# Molecular recognition of MiaB by a minibinder

The target is the bacterial (dimethylallyl)adenosine tRNA methylthiotransferase MiaB.

Target sequence: MRRNYDTSFYRNLINKIIAAVEDVAIGIDVMVGFPGEGTNEFNNTVRFLESLPVAYIHIFPYSERPNTAAANIHPKINVKTKKERALFLKKINELKRMQFARRFLGKELFVLVENTKDKKTRLLKGVSQNYLPVLLENCDQSFVNKIVAVRVQKLEEGKLYGKIVS

Starting binder sequence: MSEIVKIGGRVIQKHRDEEKDGKFLGNKVIIYLGDDVDEDEDEELIKIAKKFLKKINSKIVHIIPLSS

Predicted starting complex, target first:
Amino acid sequence: MRRNYDTSFYRNLINKIIAAVEDVAIGIDVMVGFPGEGTNEFNNTVRFLESLPVAYIHIFPYSERPNTAAANIHPKINVKTKKERALFLKKINELKRMQFARRFLGKELFVLVENTKDKKTRLLKGVSQNYLPVLLENCDQSFVNKIVAVRVQKLEEGKLYGKIVS
Amino acid sequence: MSEIVKIGGRVIQKHRDEEKDGKFLGNKVIIYLGDDVDEDEDEELIKIAKKFLKKINSKIVHIIPLSS
């Protein structure tokens, strides 16, 4: 029903990595809708994820392989329930990403400038070394594929905005 | 580029991400955790993770449990 390593072991390892690597973004994989996942097991997963100091989670739904005997042994999870659980975990991920991003307001990050623009703002995009997407307010095409120092200015509608520091 | 190191029941590797649909997911260190984990090995694991992060200019660590 529960795994002894779910909360204490992961938290201890994660905390050690955070202490060793400044501004590290830690992420984990989470499966949802696996056979035998009931309400109690899902609630335990949610509590576990909420307790972890991670910057993001990758959520993937369980997919049964055709022609396996294991797929026929366990009760299948209702498709509606699997979708609802995945959506719930997606909201937790959004909160984790927001909490991590907010830590860097007013700070400098090293950002790789990408060759794509945000459709709404037309600003060039970048991704920091610690997995923060940043819209670049004073950036032109000459910076594409370069790593630049960026001061994070604001967080609006889930998006970080920053200026290249010259 | 990819280098894989085993430490007890753990596997650690570098991953250089490929651009996909105009989006980079970022270079990262991936740590796979097996069932047989020993906290005494955490110090060596972390030293290797720091070495790999520096080599790939990344501050991303992704942890994957290998068993249920």

Every structure and effect described here comes from computational prediction, not from measurement.

## The binder's fourth strand and nearby loops

The first mutant combines F24H, S58L and P65D, and is expected to make little difference. In the binder's loops, His24 loses the backbone hydrogen bond that Phe24 makes to target Glu114, while Leu58 rests against target Gln129 more fully than serine does. On the fourth strand, Asp65 gives up most of proline's contact with target Tyr10. Gains and losses may cancel, and the starting design stays.

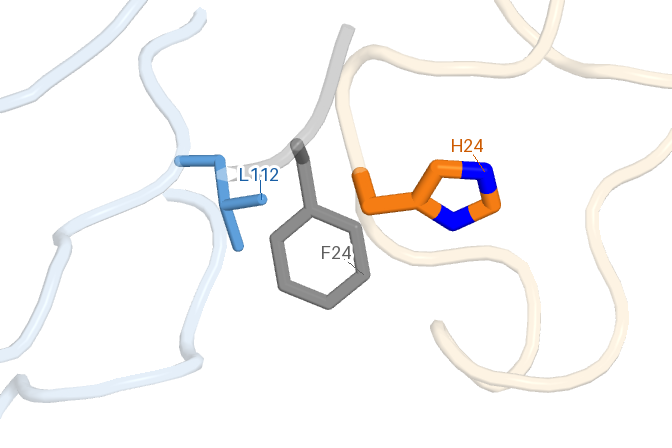
F24H is shown near target Leu112, with the old side chain in gray, the new one in orange and the target in blue. The close-ups each come from a single predicted structure, whose polar contacts are dashed; only those that persist from model to model count as bonds in the text.

D21G, V37D and I60T together are likewise expected to be neutral. Ile60, on the binder's fourth strand, lies against target Tyr56, Asn130 and Tyr131. The smaller, polar threonine keeps only Tyr131 of these but adds a hydrogen bond to the backbone of target Gln129, which may compensate. In the binder's loops, Asp37 still meets target Phe9, and Gly21 grazes target Thr116. None of the mutations is kept.

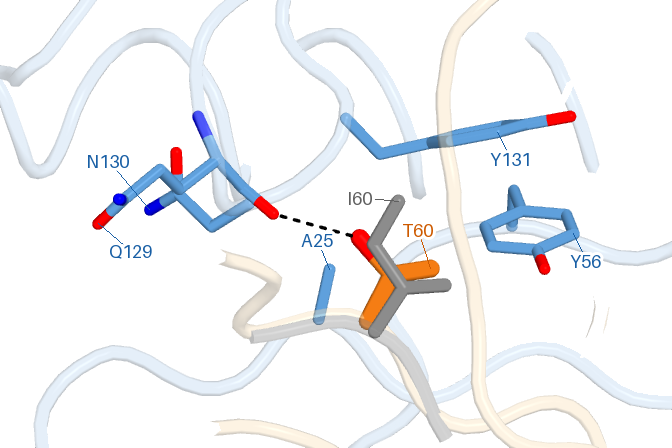
I60T is shown among target Ala25, Tyr56, Gln129, Asn130 and Tyr131.

Pairing R10M with N57G is expected to help. On the binder's second strand, Met10 brushes target Phe9, whereas arginine has no lasting partner. In the loop before the fourth strand, Gly57 only skims target Gln129, to which Asn57 makes a backbone hydrogen bond. These contacts do not explain the gain. Glycine may ease the turn, or methionine may better suit its aromatic neighbour, but the effects cannot be separated. Both mutations are carried forward in the best design so far.

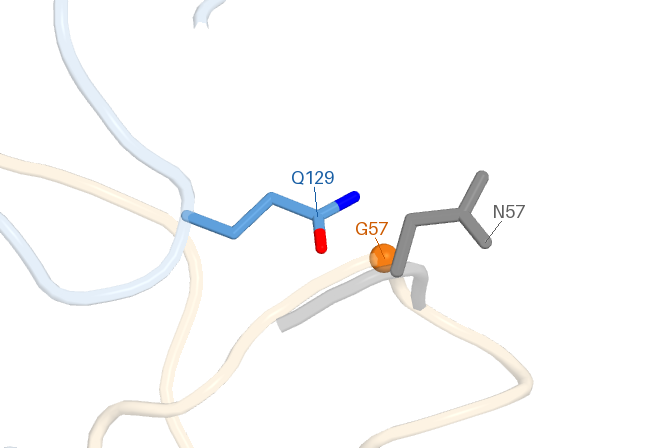
N57G is shown beside target Gln129.

## The strand pairing and the side chains around it

The next mutant carries F24V, L33A and I63K, which are expected to hurt severely. The binder can no longer be placed reliably on the target. Before the change, binder Ile63 pairs its backbone with target Gly27 and leans on target Tyr10, while Leu33, on the binder's third strand, covers target Phe9 and Tyr10. Shrinking one and charging the other plausibly spoils this nonpolar patch, although the loop mutation F24V may contribute. All are discarded.

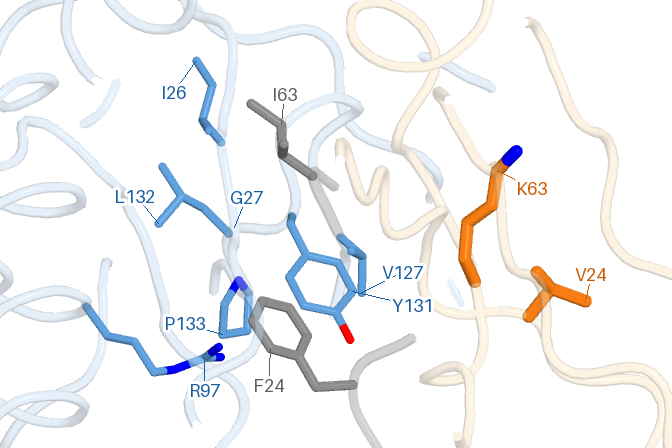
I63K and F24V are laid onto the earlier pose, with target residues including Ile26, Gly27, Val127 and Tyr131.

With E39R, V61T and I64T, the changes are again expected to hurt greatly. No dependable binding arrangement emerges, and the mutant is dropped. Binder Val61 normally forms backbone hydrogen bonds with target Ala25 and Gly27 and sets its side chain against target Ile17 and Val24. Threonine has a similar shape but would bring a hydroxyl into those greasy surroundings. That is only one possible cause, since binder Glu39, against target Phe9, and binder Ile64, near target Asp29, change too.

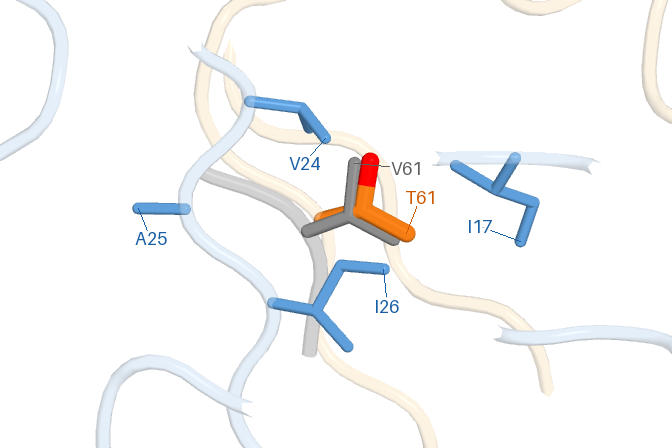
V61T is shown with target Ile17, Val24, Ala25 and Ile26.

G26Q, I64F and S67R are expected neither to help nor to hurt. Binder Phe64 reaches target Asp29 more fully than isoleucine does, while binder His62 ceases to lie against that residue. Of the binder's loop residues, Gln26 just reaches target Tyr131, and Arg67 finds no regular partner. These positions appear peripheral, and the mutations are not retained.

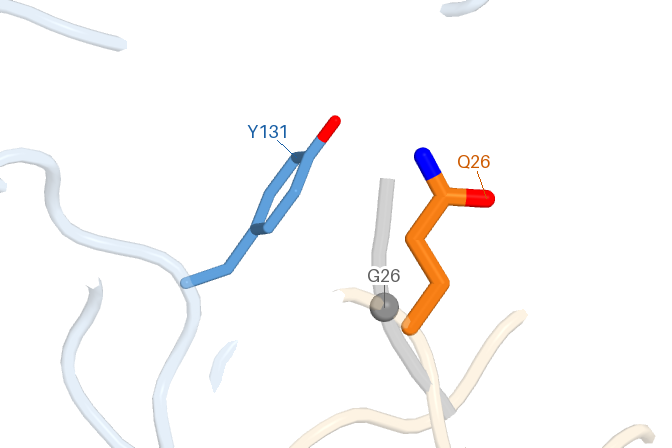
G26Q is shown near target Tyr131.

A mutant bearing L33F, V61D and P65A is expected to hurt binding badly. Its position on the target is uncertain, and it is set aside. Aspartate would put a charge where binder Val61 meets target Ile17 and Val24, and stripping water from a carboxylate is costly. A bulkier Phe33 in the binder could also crowd target Phe9 and Tyr10. Binder Pro65 has little contact to lose.

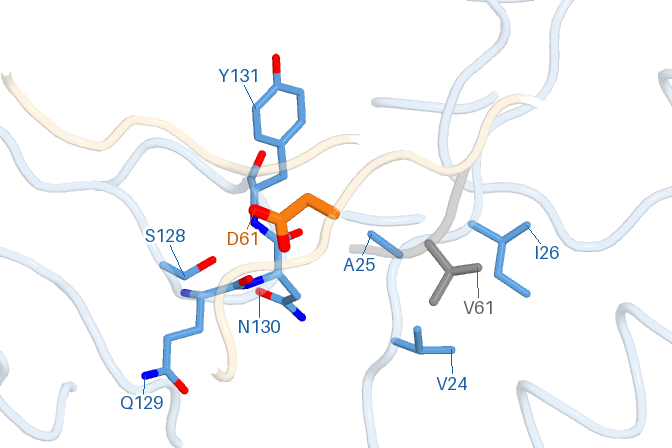
V61D is laid onto the earlier pose, with target residues including Val24, Ala25, Ile26 and Asn130.

No appreciable effect is expected from D42N, G57Q and V61I. Binder Ile61 preserves both the backbone pairing and the nonpolar contacts of valine, suggesting that the site accepts a slightly larger hydrocarbon. On the binder's helix, Asn42 loses aspartate's salt bridge to target Lys16 but touches target Phe9 and Leu13. Binder Gln57 makes a backbone hydrogen bond to target Gln129 and meets target Ile147, possibly offsetting that loss. The best design so far is unchanged.

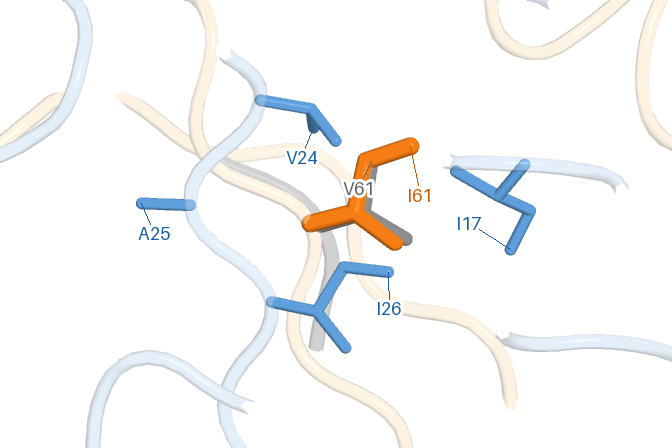
V61I is shown with target Ile17, Val24, Ala25 and Ile26.

V37D and I60T now return without D21G, and this time they are expected to hurt. Binder Thr60 again trades contact with target Tyr56 and Asn130 for a hydrogen bond to the target's Gln129 backbone. In this background, however, binder Val37 touches both target Tyr5 and Phe9, and aspartate keeps only Phe9. Having more nonpolar contact to lose may explain the different result, though the comparison does not isolate a cause. Neither mutation is adopted.

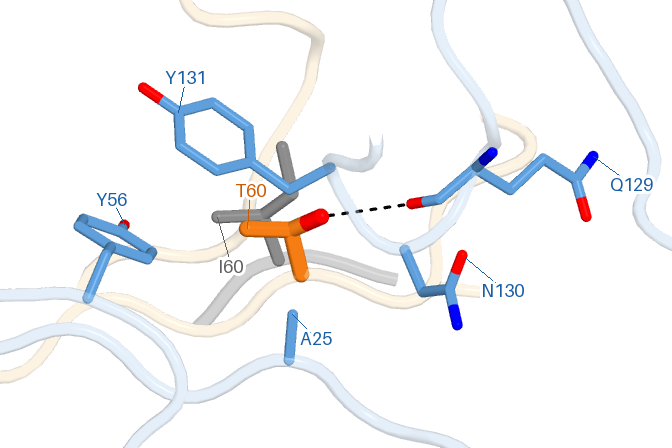
I60T is shown with target Ala25, Tyr56 and the stretch from Gln129 to Tyr131.

## The binder's Phe24 loop and C-terminal segment

The combination of K14M, L25A and P65Q is expected to help. Binder Gln65 lightly touches target Arg3, Asp6 and Tyr10, where proline reaches only Tyr10, and binder Leu33 regains contact with target Leu13. Met14, on the binder's second strand, has no stable target contact, and binder Ala25 skims target Tyr131 just as leucine does. A flexible amide may suit this polar edge, but such faint contacts leave the gain largely unexplained. All three mutations enter the best design so far.

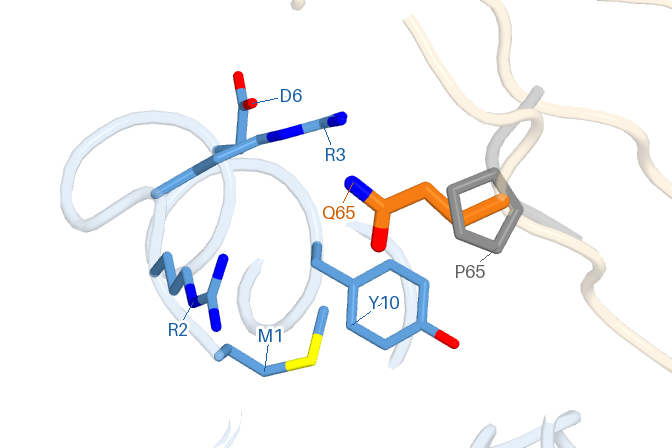
P65Q is shown with target Met1, Arg2, Arg3, Asp6 and Tyr10.

Introducing F24S, S58I and S68E is expected to hurt a great deal. The modelled complex becomes unreliable, and the mutant is rejected. In the best design so far, binder Phe24 rests on target Leu112 and makes a backbone hydrogen bond to target Glu114, and serine could not replace the ring's surface. The other mutations alter binder Ser68, which hydrogen-bonds to target Arg3, and put a branched residue just before the fourth strand. Any of these could matter.

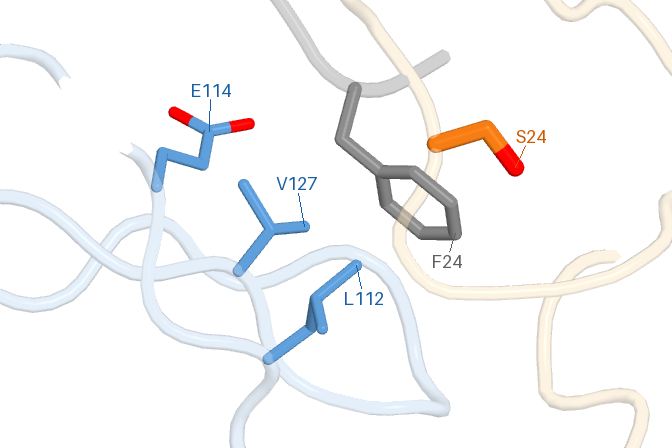
F24S is laid onto the earlier pose beside target Leu112, Glu114 and Val127.

A25W with H62L is expected to hurt. Binder Trp25 gains contact with target Leu112, Val127 and Tyr131, but the fourth strand loses a polar network. Binder His62 hydrogen-bonds to target Asp29, Tyr56 and the Gly27 backbone, and also lies against target Ile28 and His58. Leucine, whose side chain cannot form hydrogen bonds, merely touches Gly27. The loss probably outweighs the added aromatic surface, and the pair is not kept.

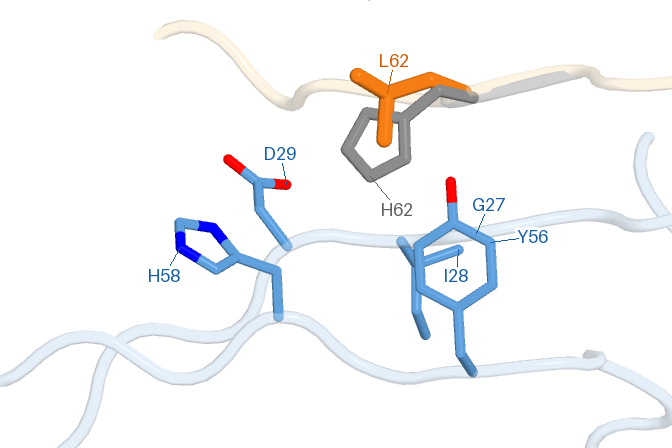
H62L is shown among target Gly27, Ile28, Asp29, Tyr56 and His58.

Together, K23E, V61K and Q65L are expected to hurt sharply. The binder shifts on the target. Its Lys61 leaves target Ile17 and Val24 for target Gln129, Asn130 and the Glu22 backbone, while its Leu65 takes up pairing with target Gly27 and settles among target Tyr10, Leu13, Ile14 and Ile28. Binder Glu39 ends up near the like charge of target Asp6, and binder Glu23 lacks lysine's faint contact with target Glu114. The strand may slide to keep a charge out of the nonpolar site and bury leucine instead. These mutations go no further.

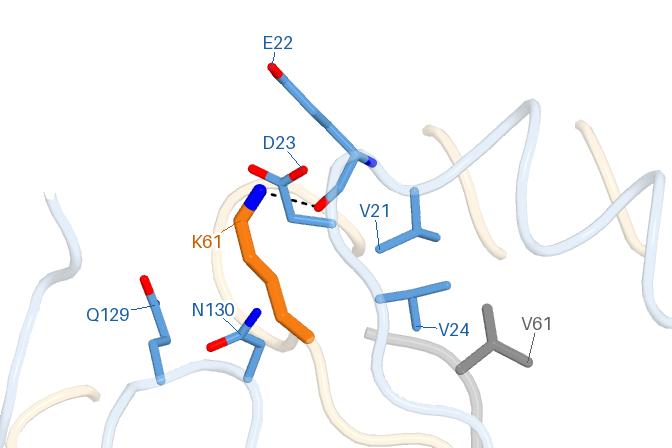
V61K is shown with the old binder laid onto the new pose, near target Val21 through Val24, Gln129 and Asn130.

The mutations F24D and I31G are also expected to hurt heavily. No trustworthy placement is found, and both are abandoned. Aspartate would replace the ring on target Leu112 with a negative charge near target Glu114. Binder Ile31 hardly reaches target Ile17, but glycine favors sheets poorly and could destabilize the binder's third strand. The damage may therefore involve the fold as well as the interface.

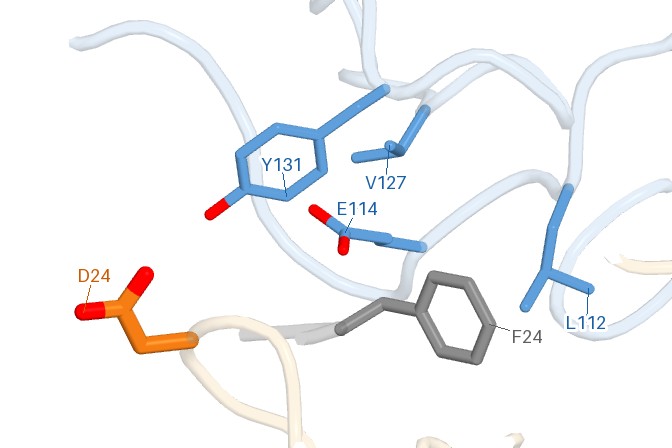
F24D is laid onto the earlier pose with target Leu112, Glu114, Val127 and Tyr131.

## The helix face and the neighbouring strand

V37I and K50I are expected to hurt markedly. Binder Ile37 still meets target Phe9, and Ile50, on the binder's helix, lies against target Lys16 and Ala20, whereas lysine only grazes Ala20 and Val21. Other helix contacts rearrange: binder Glu43 engages target Asn12 and Lys16, binder Asp42 stops resting on target Leu13 and Lys16, and binder Glu39 leaves target Phe9. The helix may be seated less well, though the size of the penalty is not obvious from the contacts. The mutant is discarded.

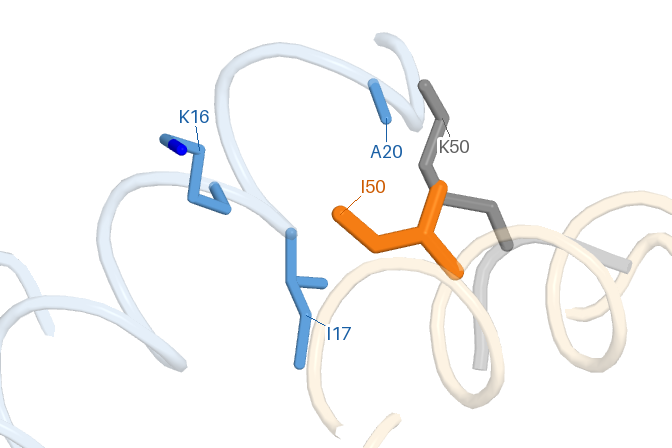
K50I is shown with the old binder laid onto the new pose, beside target Lys16, Ile17 and Ala20.

Combining V37E with I46K is expected to hurt severely. Binder Glu37 loses valine's hold on target Phe9. On the binder's helix, Ile46 lies against target Lys16 and Ile17, but lysine meets Ala20 instead, and binder Glu39 and Asp42 lose contacts too. Charges probably suit this largely nonpolar face poorly, and target Lys16 may repel the new lysine. Neither mutation is carried forward.

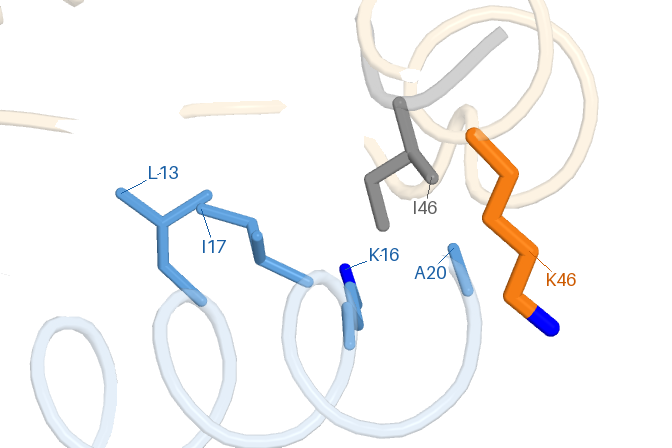
I46K is shown with target Leu13, Lys16, Ile17 and Ala20.

For I60L and I64D, the expected effect is negligible. Binder Leu60 keeps target Tyr56 and Tyr131 and exchanges target Asn130 for Ala25, so another aliphatic residue seems to serve. Binder Asp64 approaches the like charge of target Asp29 without an evident net cost, perhaps because water can reach it. The best design so far stands.

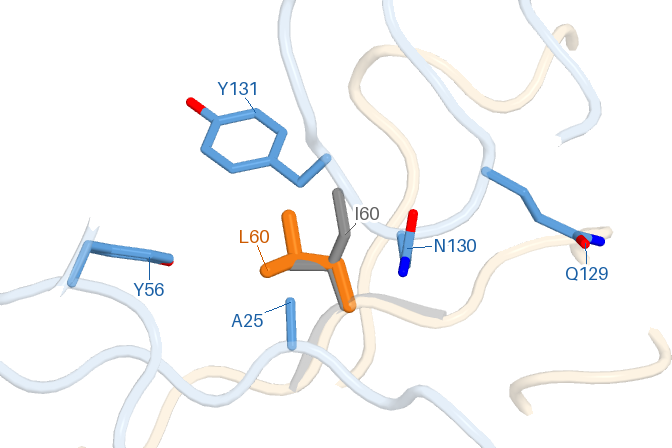
I60L is shown among target Ala25, Tyr56, Gln129, Asn130 and Tyr131.

## The interface as a whole

The best design overall carries R10M, K14M, L25A, N57G and P65Q. Together these mutations are expected to help greatly relative to the start, and the interface is predicted with confidence.

Final binder sequence: MSEIVKIGGMVIQMHRDEEKDGKFAGNKVIIYLGDDVDEDEDEELIKIAKKFLKKIGSKIVHIIQLSS

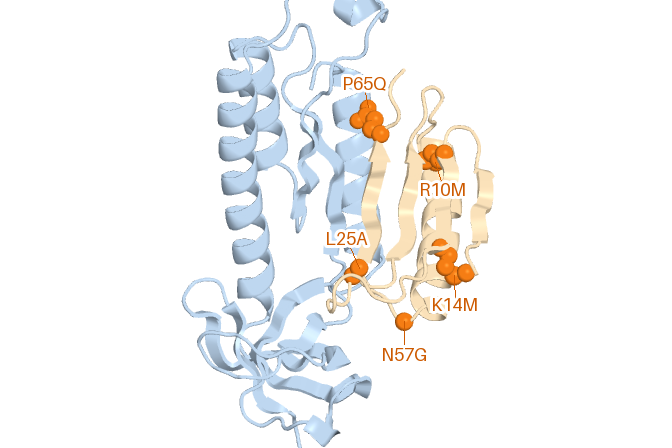
The final complex is shown with the target in pale blue, the binder in pale orange and the side chains that differ from the start as orange spheres.

The predictions favor a binder whose fourth strand pairs with target Ala25 and Gly27 through the backbones of its Lys59, Val61 and Ile63. Along that strand, they favor valine or isoleucine at 61 for target Ile17 and Val24, isoleucine or leucine at 60 for target Tyr56 and Tyr131, and a nonpolar residue at 63 for target Tyr10 and Ile26. Binder His62 supplies the hydrogen bonds to target Asp29 and Tyr56.

Beside the strand, binder Leu33, Val37, Leu45, Ile46 and Leu53 cover the target surface from Phe9 to Val21. Binder Asp42 adds an apparently replaceable salt bridge to target Lys16, and binder Phe24 covers target Leu112. The favored mutations lie outside this core and arrive in groups, so none earns the credit alone.

The predictions argue against polar or charged residues at binder position 61, new charges at 46 or 63, loss of histidine at 62, loss of the ring at 24, and very small residues at 31 or 33, although each warning rests on combined mutations. Added hydrophobic contact, as at binder positions 25 and 50, is not expected to help when established strand or helix contacts are lost along with it.